Editing a nanobody against non-histone chromosomal protein 6

The starting design is a 114-residue nanobody (VHH) that finds no well-defined position on its target, non-histone chromosomal protein 6, a small fungal DNA-binding protein. All structures and binding effects here are computed rather than measured, so they may be mistaken.

Target sequence: MPKAAAKSKTTGKVEKRRAKKDPNAPKRGLSAYMFFANEQRENVREENPGVSFGQVGKILGERWKALSDKQRAPYEAKAAADKKRYEDEKQAYNAEADEEESS

Starting nanobody: QVQLVESGGGLVQAEGSLRLSCLVSGDISGIDSMGWYRQAPGKQREFVARITRFGIISYADSVRGRFTISKDNSKKTLYLQMGSLQPEDTAVYYCRLKLNLDYWGQGTQVTVSS

The two are predicted to dock like this:
Amino acid sequence: MPKAAAKSKTTGKVEKRRAKKDPNAPKRGLSAYMFFANEQRENVREENPGVSFGQVGKILGERWKALSDKQRAPYEAKAAADKKRYEDEKQAYNAEADEEESS
Amino acid sequence: QVQLVESGGGLVQAEGSLRLSCLVSGDISGIDSMGWYRQAPGKQREFVARITRFGIISYADSVRGRFTISKDNSKKTLYLQMGSLQPEDTAVYYCRLKLNLDYWGQGTQVTVSS
Repeated sequence: MPKAAAKSKTTGKVEKRRAKKDPNAPKRGLSAYMFFANEQRENVREENPGVSFGQVGKILGERWKALSDKQRAPYEAKAAADKKRYEDEKQAYNAEADEEESS
Repeated sequence: QVQLVESGGGLVQAEGSLRLSCLVSGDISGIDSMGWYRQAPGKQREFVARITRFGIISYADSVRGRFTISKDNSKKTLYLQMGSLQPEDTAVYYCRLKLNLDYWGQGTQVTVSS
């Protein structure tokens, strides 16, 4: 009689392999902190000549935590837009893979 | 074409004040930040003050509490109000505008006598 042999493997395996090997797979979005840090890193280095790479990172983290909600809002908006970009690209990428599979 | 013209420098006695101006001409759409830098004779150019397009202001430790950066968008002018001036503030002061390229003014001399 019928056995649910279709339960042996899930679609997760296919997605994992495709994403791993496809250079056209969508890149994950940047966080709000990463947008802030990328923008401010040169400024921190100029303000603190001779400070180590690790110390620059610590200063950036401290400044991020000290921002008001108003000051953080532009970076959160960039991160939200980038997350939507990633989700849209991921959905289109997966839809293309599903179409290729069914044909 | 972006051009920056500083003015307001000169000779002043210690504890005095000066206000520097940087008049910006050209298209500055997409500006990242505007700032002031200075270079004393025989020294490397150093950061003084910056204001970003989001209004985040930073100062070098050596000038914090004495200098104030501001801008007037309608006049396309960046200001540096310098108070409690000391001989060690003597330098050529440069306006910098970060956009798609770095733009620098010609500099204005500030000399503080004791």

Residues are numbered sequentially along each chain, not by an antibody scheme. Each variant is made from the best design so far and compared with it.

The first variant, F54Y in CDR2, ranks higher than the start. The nanobody now settles into a defined pose, with its Tyr54 resting against Pro74 and Tyr75 on a target helix. Aromatic rings pack well on proline and on each other, but phenylalanine also has a ring, so that contact does not explain why the added hydroxyl helps. Tyr54 is carried forward.

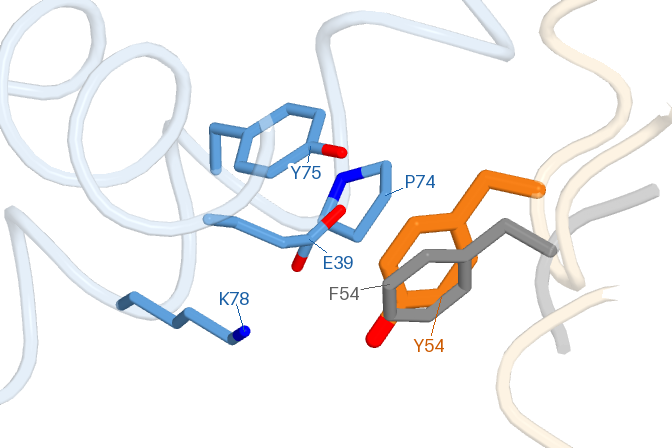
F54Y beside target Glu39, Pro74, Tyr75 and Lys78, with the old side chain gray, the new one orange and the target's residues blue. In every panel, a dashed line is a polar contact in that particular model; the text follows the consensus of the predictions, so the two can differ.

S58R, also in CDR2, is expected to reduce affinity. The binder's Ser58 donates or shares a hydrogen bond with target Glu47, whereas arginine lies against Glu47 and Arg63, bringing two positive charges together. Framework Phe47 gains contact with target Glu46, but binder Gly55 loses its backbone hydrogen bond to Gln71, and binder Ile56 pulls away from Leu67 and Tyr75. Bulk and repulsion probably displace the loop, and Ser58 stays.

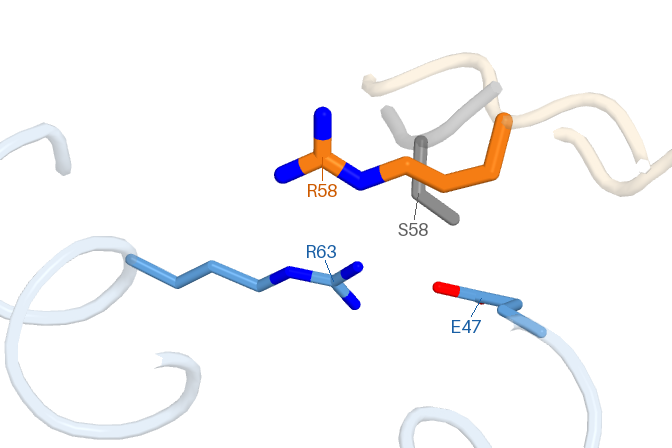
S58R with target Glu47 and Arg63.

The CDR2 pair R50T/Y54T ranks far lower. In the best design so far, Arg50 lies against target Asn43 and Glu47 and forms salt bridges with Glu46 and Glu47, while Tyr54 covers Pro74 and Tyr75. With short threonines at both positions, no reliable pose emerges. The charge pairing and the ring go together, so the loss cannot be assigned to either, and neither edit is kept.

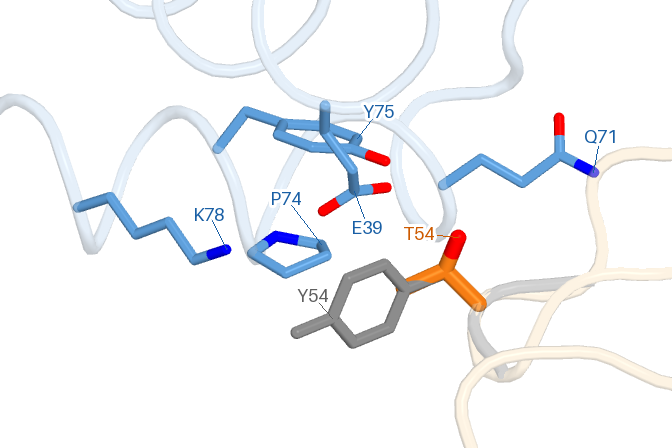
Y54T, laid onto the earlier design's pose, near target Glu39, Gln71, Pro74, Tyr75 and Lys78.

N100D in CDR3 leaves the ranking essentially unchanged. Neither asparagine nor aspartate makes a lasting contact with the target, so the new negative charge seems to have nothing to act on. The design keeps Asn100.

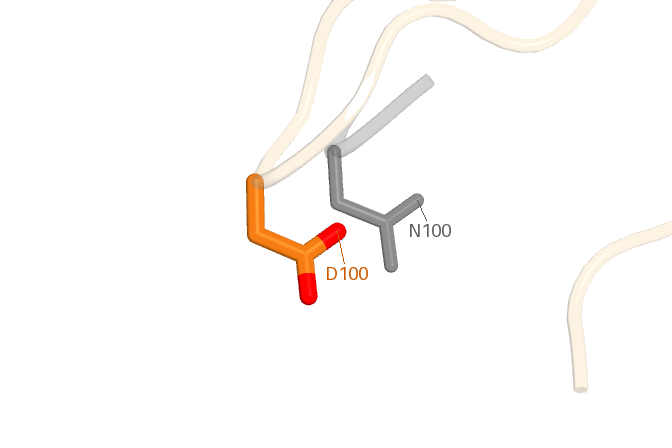
N100D, with no target residue close enough to be drawn.

R50K is strongly disfavored by the calculation. Lysine retains the positive charge with which Arg50 meets target Glu46 and Glu47, yet the nanobody no longer docks in a dependable way. Charge alone is evidently not enough in this loop as it stands. Arginine's longer reach and flat guanidinium group, which can hydrogen bond in several directions, may be what suits the neighboring carboxylates. Arg50 is retained.

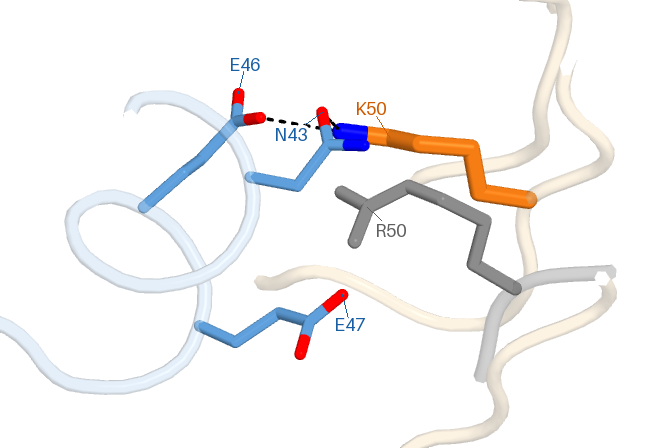
R50K with target Asn43, Glu46 and Glu47.

With K98R in CDR3, the design ranks about the same. The binder's Lys98 only grazes target Glu42, and arginine instead forms a hydrogen bond to Asn43. An exposed hydrogen bond often gains little because it replaces one to water, which may be the case here. The edit is not adopted.

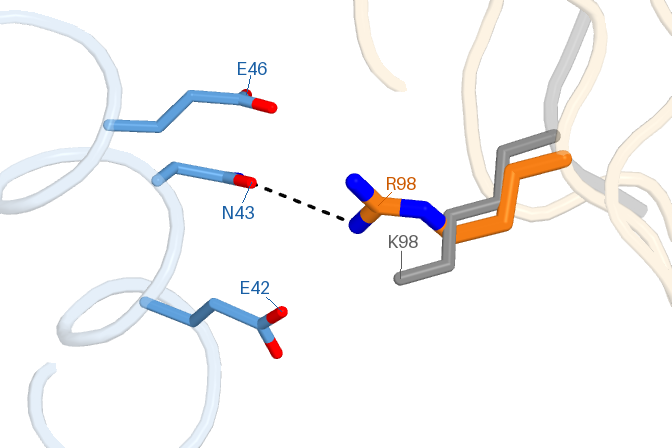
K98R with target Glu42, Asn43 and Glu46.

R50K/G55N is expected to reduce affinity greatly. The edits affect Arg50, with its salt bridges to target Glu46 and Glu47, and CDR2's Gly55, whose backbone hydrogen bonds to target Gln71. The pose again becomes uncertain. Since R50K does this alone, all we learn about Asn55 is that it does not make up for the lysine. Both are dropped.

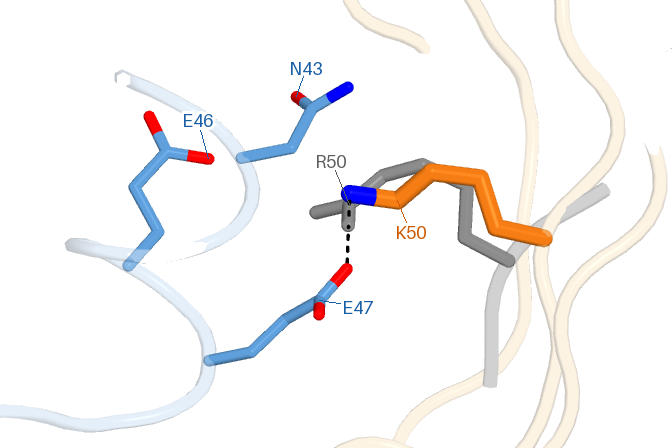
R50K, from the R50K/G55N variant, beside target Asn43, Glu46 and Glu47.

Next comes I56E in CDR2, which ranks lower. The binder's Ile56 nestles against a hydrophobic patch formed by target Phe36, Leu67 and Tyr75, and with glutamate there the model finds no convincing placement. Burying a carboxylate among such side chains means stripping away its water with little in return, a likely reason for the loss. Ile56 stays.

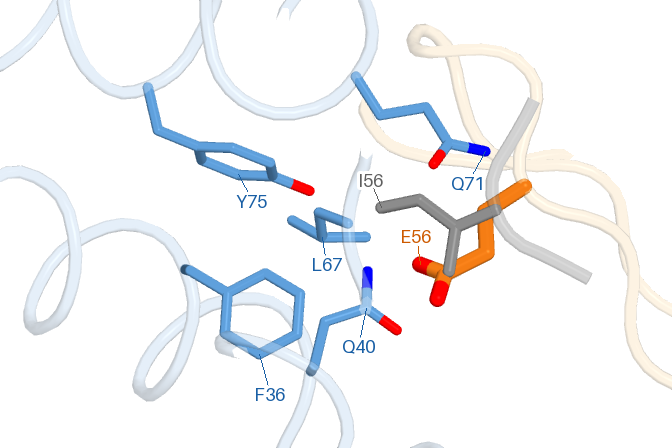
I56E among target Phe36, Gln40, Leu67, Gln71 and Tyr75.

R50W ranks far below the best design so far. Tryptophan has a large, flat surface but cannot reproduce Arg50's salt bridges to target Glu46 and Glu47, and no settled pose remains. With the rest of CDR2 unchanged, bulk appears no better a substitute for arginine than charge alone. The edit is discarded.

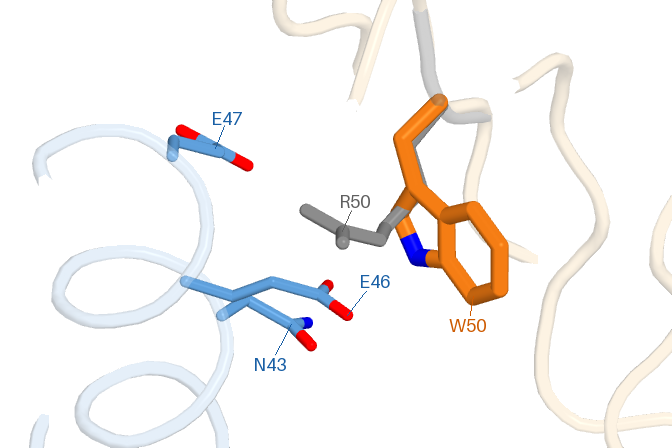
R50W, laid onto the earlier design's pose, with target Asn43, Glu46 and Glu47.

For S58V/K98R, the calculation shows no real preference. Valine trades Ser58's hydrogen bond to target Glu47 for packing against Glu47 and Arg63, while Arg98 hydrogen bonds to Asn43 and forms a salt bridge with Glu46. Meanwhile, binder Tyr37 loses touch with Glu46, and binder Ile56 with Tyr75. The gains and losses may simply cancel, and neither edit goes forward.

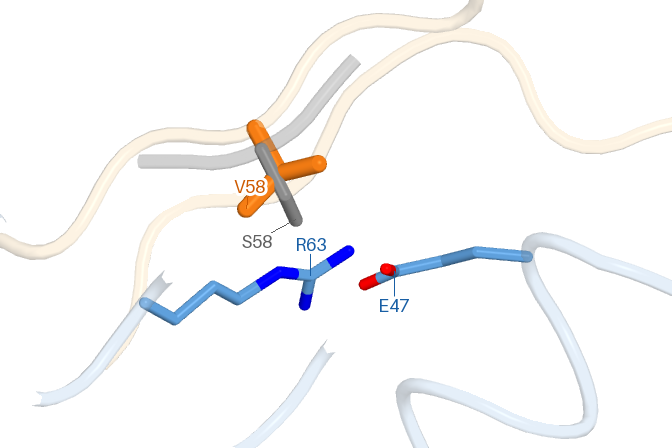
S58V with target Glu47 and Arg63.

S58G is expected to enhance affinity. Glycine gives up the serine's hydrogen bond and only brushes target Glu47, while framework Phe47 comes to rest against target Glu46. That new contact also appears with S58R, so it is unlikely to be the whole explanation. Removing the side chain may let the loop sit more comfortably beside Glu47 and Arg63, or permit a better backbone shape. Gly58 joins Tyr54 in the best design so far.

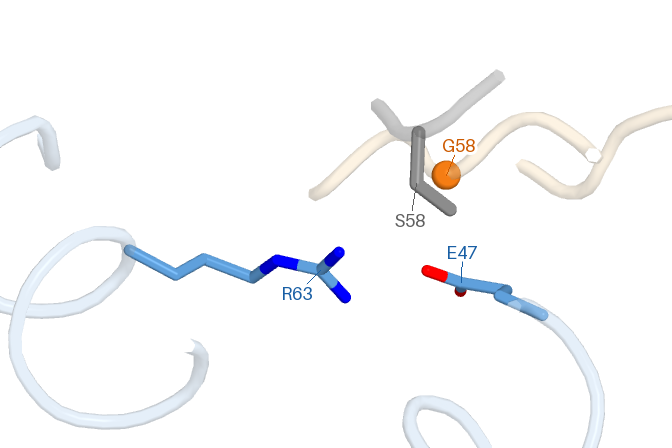
S58G with target Glu47 and Arg63.

Y54D is disfavored by the calculation. The binder's Tyr54 no longer covers target Pro74 and Tyr75, and the aspartate replacing it sits near the equally negative Glu39. Binder Ile56 also loses its contact with Tyr75. Lost packing and charge repulsion probably both contribute, and tyrosine is kept.

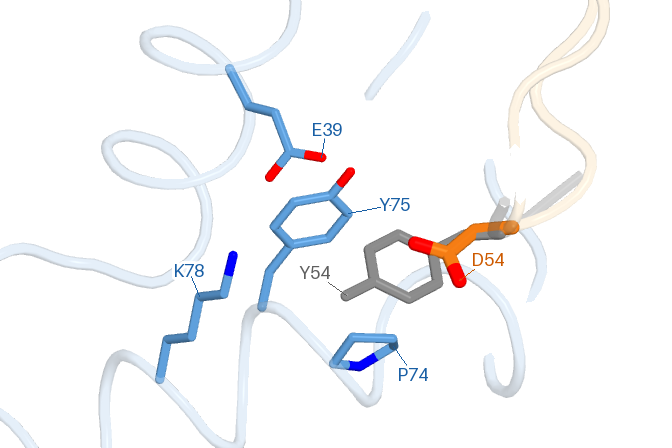
Y54D with target Glu39, Pro74, Tyr75 and Lys78.

Y54T, this time alone, ranks lower. Threonine still touches target Pro74 and Tyr75, and even adds a hydrogen bond to Tyr75. The contacts therefore offer no obvious explanation, though a small side chain presumably covers less of this surface than tyrosine does. Tyr54 remains.

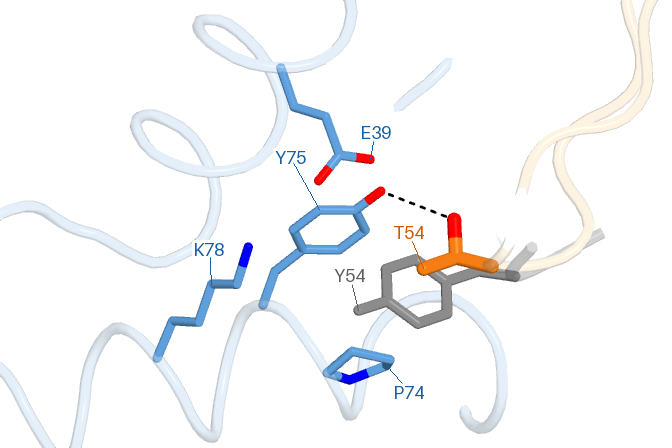
Y54T with target Glu39, Pro74, Tyr75 and Lys78.

The CDR2 pair T52W/Y54Q is expected to reduce affinity. Thr52 only skims target Gln40 and Asn43, whereas tryptophan packs against both and against Glu39, to which it also hydrogen bonds. Gln54 lies against target Gln71 and Pro74 and makes a backbone hydrogen bond to Gln71, but lacks tyrosine's contact with Tyr75. Binder Gly55 loses its own bond to Gln71, and binder Ile56 leaves Phe36. The loop seems to shift at the expense of its hydrophobic contacts, although neither edit can be singled out. Both are set aside.

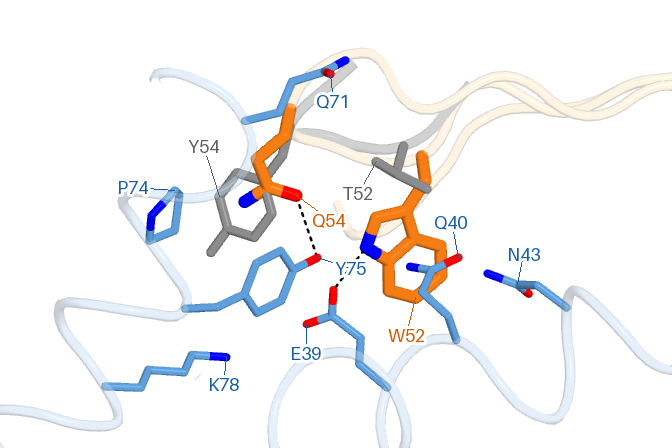
T52W/Y54Q with target Glu39, Gln40, Asn43, Gln71, Pro74, Tyr75 and Lys78.

R50Q/R96N ranks far lower. Beforehand, Arg50 packs against target Asn43 and pairs with Glu46 and Glu47, while Arg96 in CDR3 is just within reach of Glu46. Afterward, the nanobody has no trustworthy pose. Removing both positive charges from this acidic stretch, with nothing added to hold it, is a plausible cause, but their separate roles are unresolved. Both arginines stay.

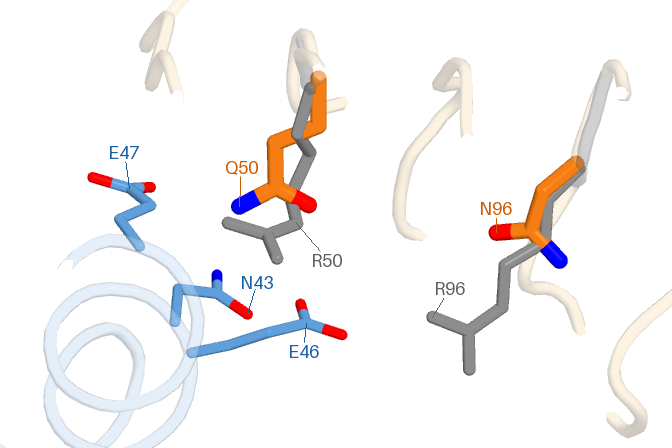
R50Q/R96N, laid onto the earlier design's pose, near target Asn43, Glu46 and Glu47.

G55D/D102S is favored by the calculation. In CDR2, Asp55 keeps the backbone hydrogen bond to target Gln71 that glycine makes. In CDR3, position 102 has no persistent target contact as either aspartate or serine. The contacts do not account for the gain, and either edit could be responsible, perhaps through loop shape or the placement of charge. Both are carried forward.

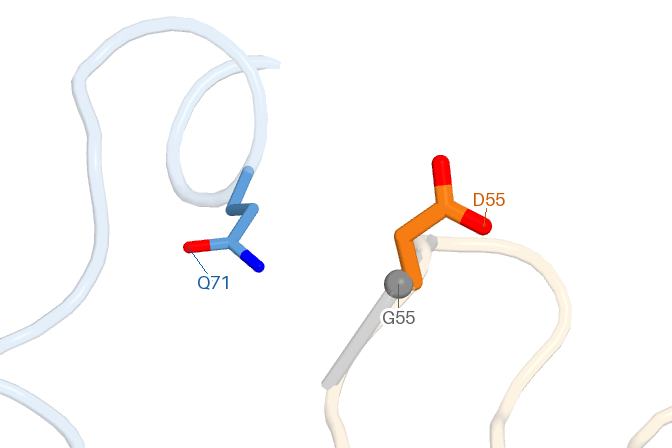
G55D with target Gln71.

R50Q/T52Y ranks higher. Arg50's salt bridges to target Glu46 and Glu47 and its hydrogen bond and packing with Asn43 all disappear, and Gln50 makes no stable contact. However, where Thr52 barely reaches Gln40 and Asn43, Tyr52 lies against Asn43 and Glu47 and hydrogen bonds to Glu47. Binder Arg53 gains a salt bridge to Glu39, though it also approaches the positive Lys78, and binder Tyr54 adds a backbone hydrogen bond to Gln71. Framework Tyr37 and Phe47 both let go of Glu46.

Tyr52 appears to take over part of Arg50's job, which could explain why losing the arginine is tolerated here. This variant also retains Arg96, unlike R50Q/R96N, and includes G55D/D102S. Neither new edit is tested alone, so the credit belongs to the pair, and both are kept.

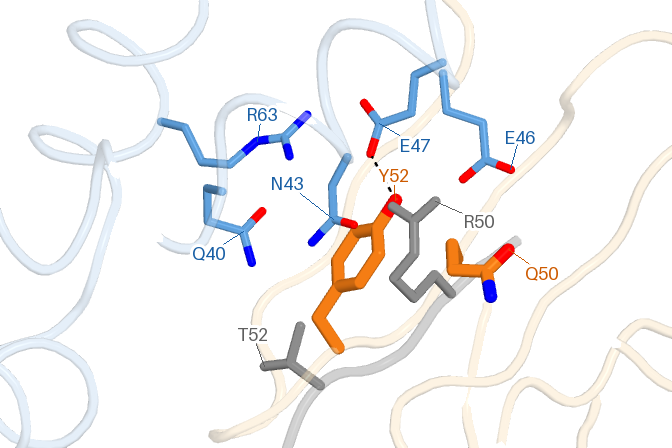
R50Q/T52Y with target Gln40, Asn43, Glu46, Glu47 and Arg63.

That variant is the overall best. It carries R50Q/T52Y/F54Y/G55D/S58G/D102S, ranks far higher than the start and has a confidently predicted interface.

Final nanobody: QVQLVESGGGLVQAEGSLRLSCLVSGDISGIDSMGWYRQAPGKQREFVAQIYRYDIIGYADSVRGRFTISKDNSKKTLYLQMGSLQPEDTAVYYCRLKLNLSYWGQGTQVTVSS

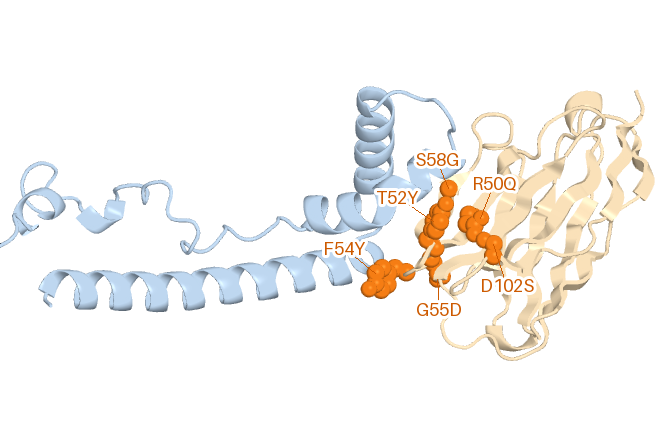
The final complex, with the target pale blue, the binder pale orange and the side chains that differ from the start as orange spheres.

Against this mostly helical site, the predictions favor an interface carried by CDR2. Position 56 calls for a hydrophobic side chain, with isoleucine packing against target Phe36, Leu67, Tyr75 and the side chain of Arg63. At position 54, tyrosine is the best residue tried for covering target Pro74 and Tyr75. The backbones of binder residues 54 and 55 hydrogen bond to target Gln71, and position 55 accommodates glycine or aspartate. Position 58 does best as glycine.

The predictions also favor partners for the target's acidic helix. Arg50 fills that role while position 52 is threonine. In the final design, binder Tyr52 meets Asn43 and Glu47, framework Phe47 also rests on Glu47, and binder Arg53 and Arg96 pair with Glu39 and Glu46, respectively.

The calculation argues against an acidic residue at binder position 54 or 56, a small polar replacement for Tyr54, arginine at 58 beside target Arg63, and removing Arg50 without another side chain to engage Asn43 and Glu47. Extra contacts alone are a poor guide, since Arg98 adds a hydrogen bond with no predicted benefit, while Gly58 gives one up and is favored.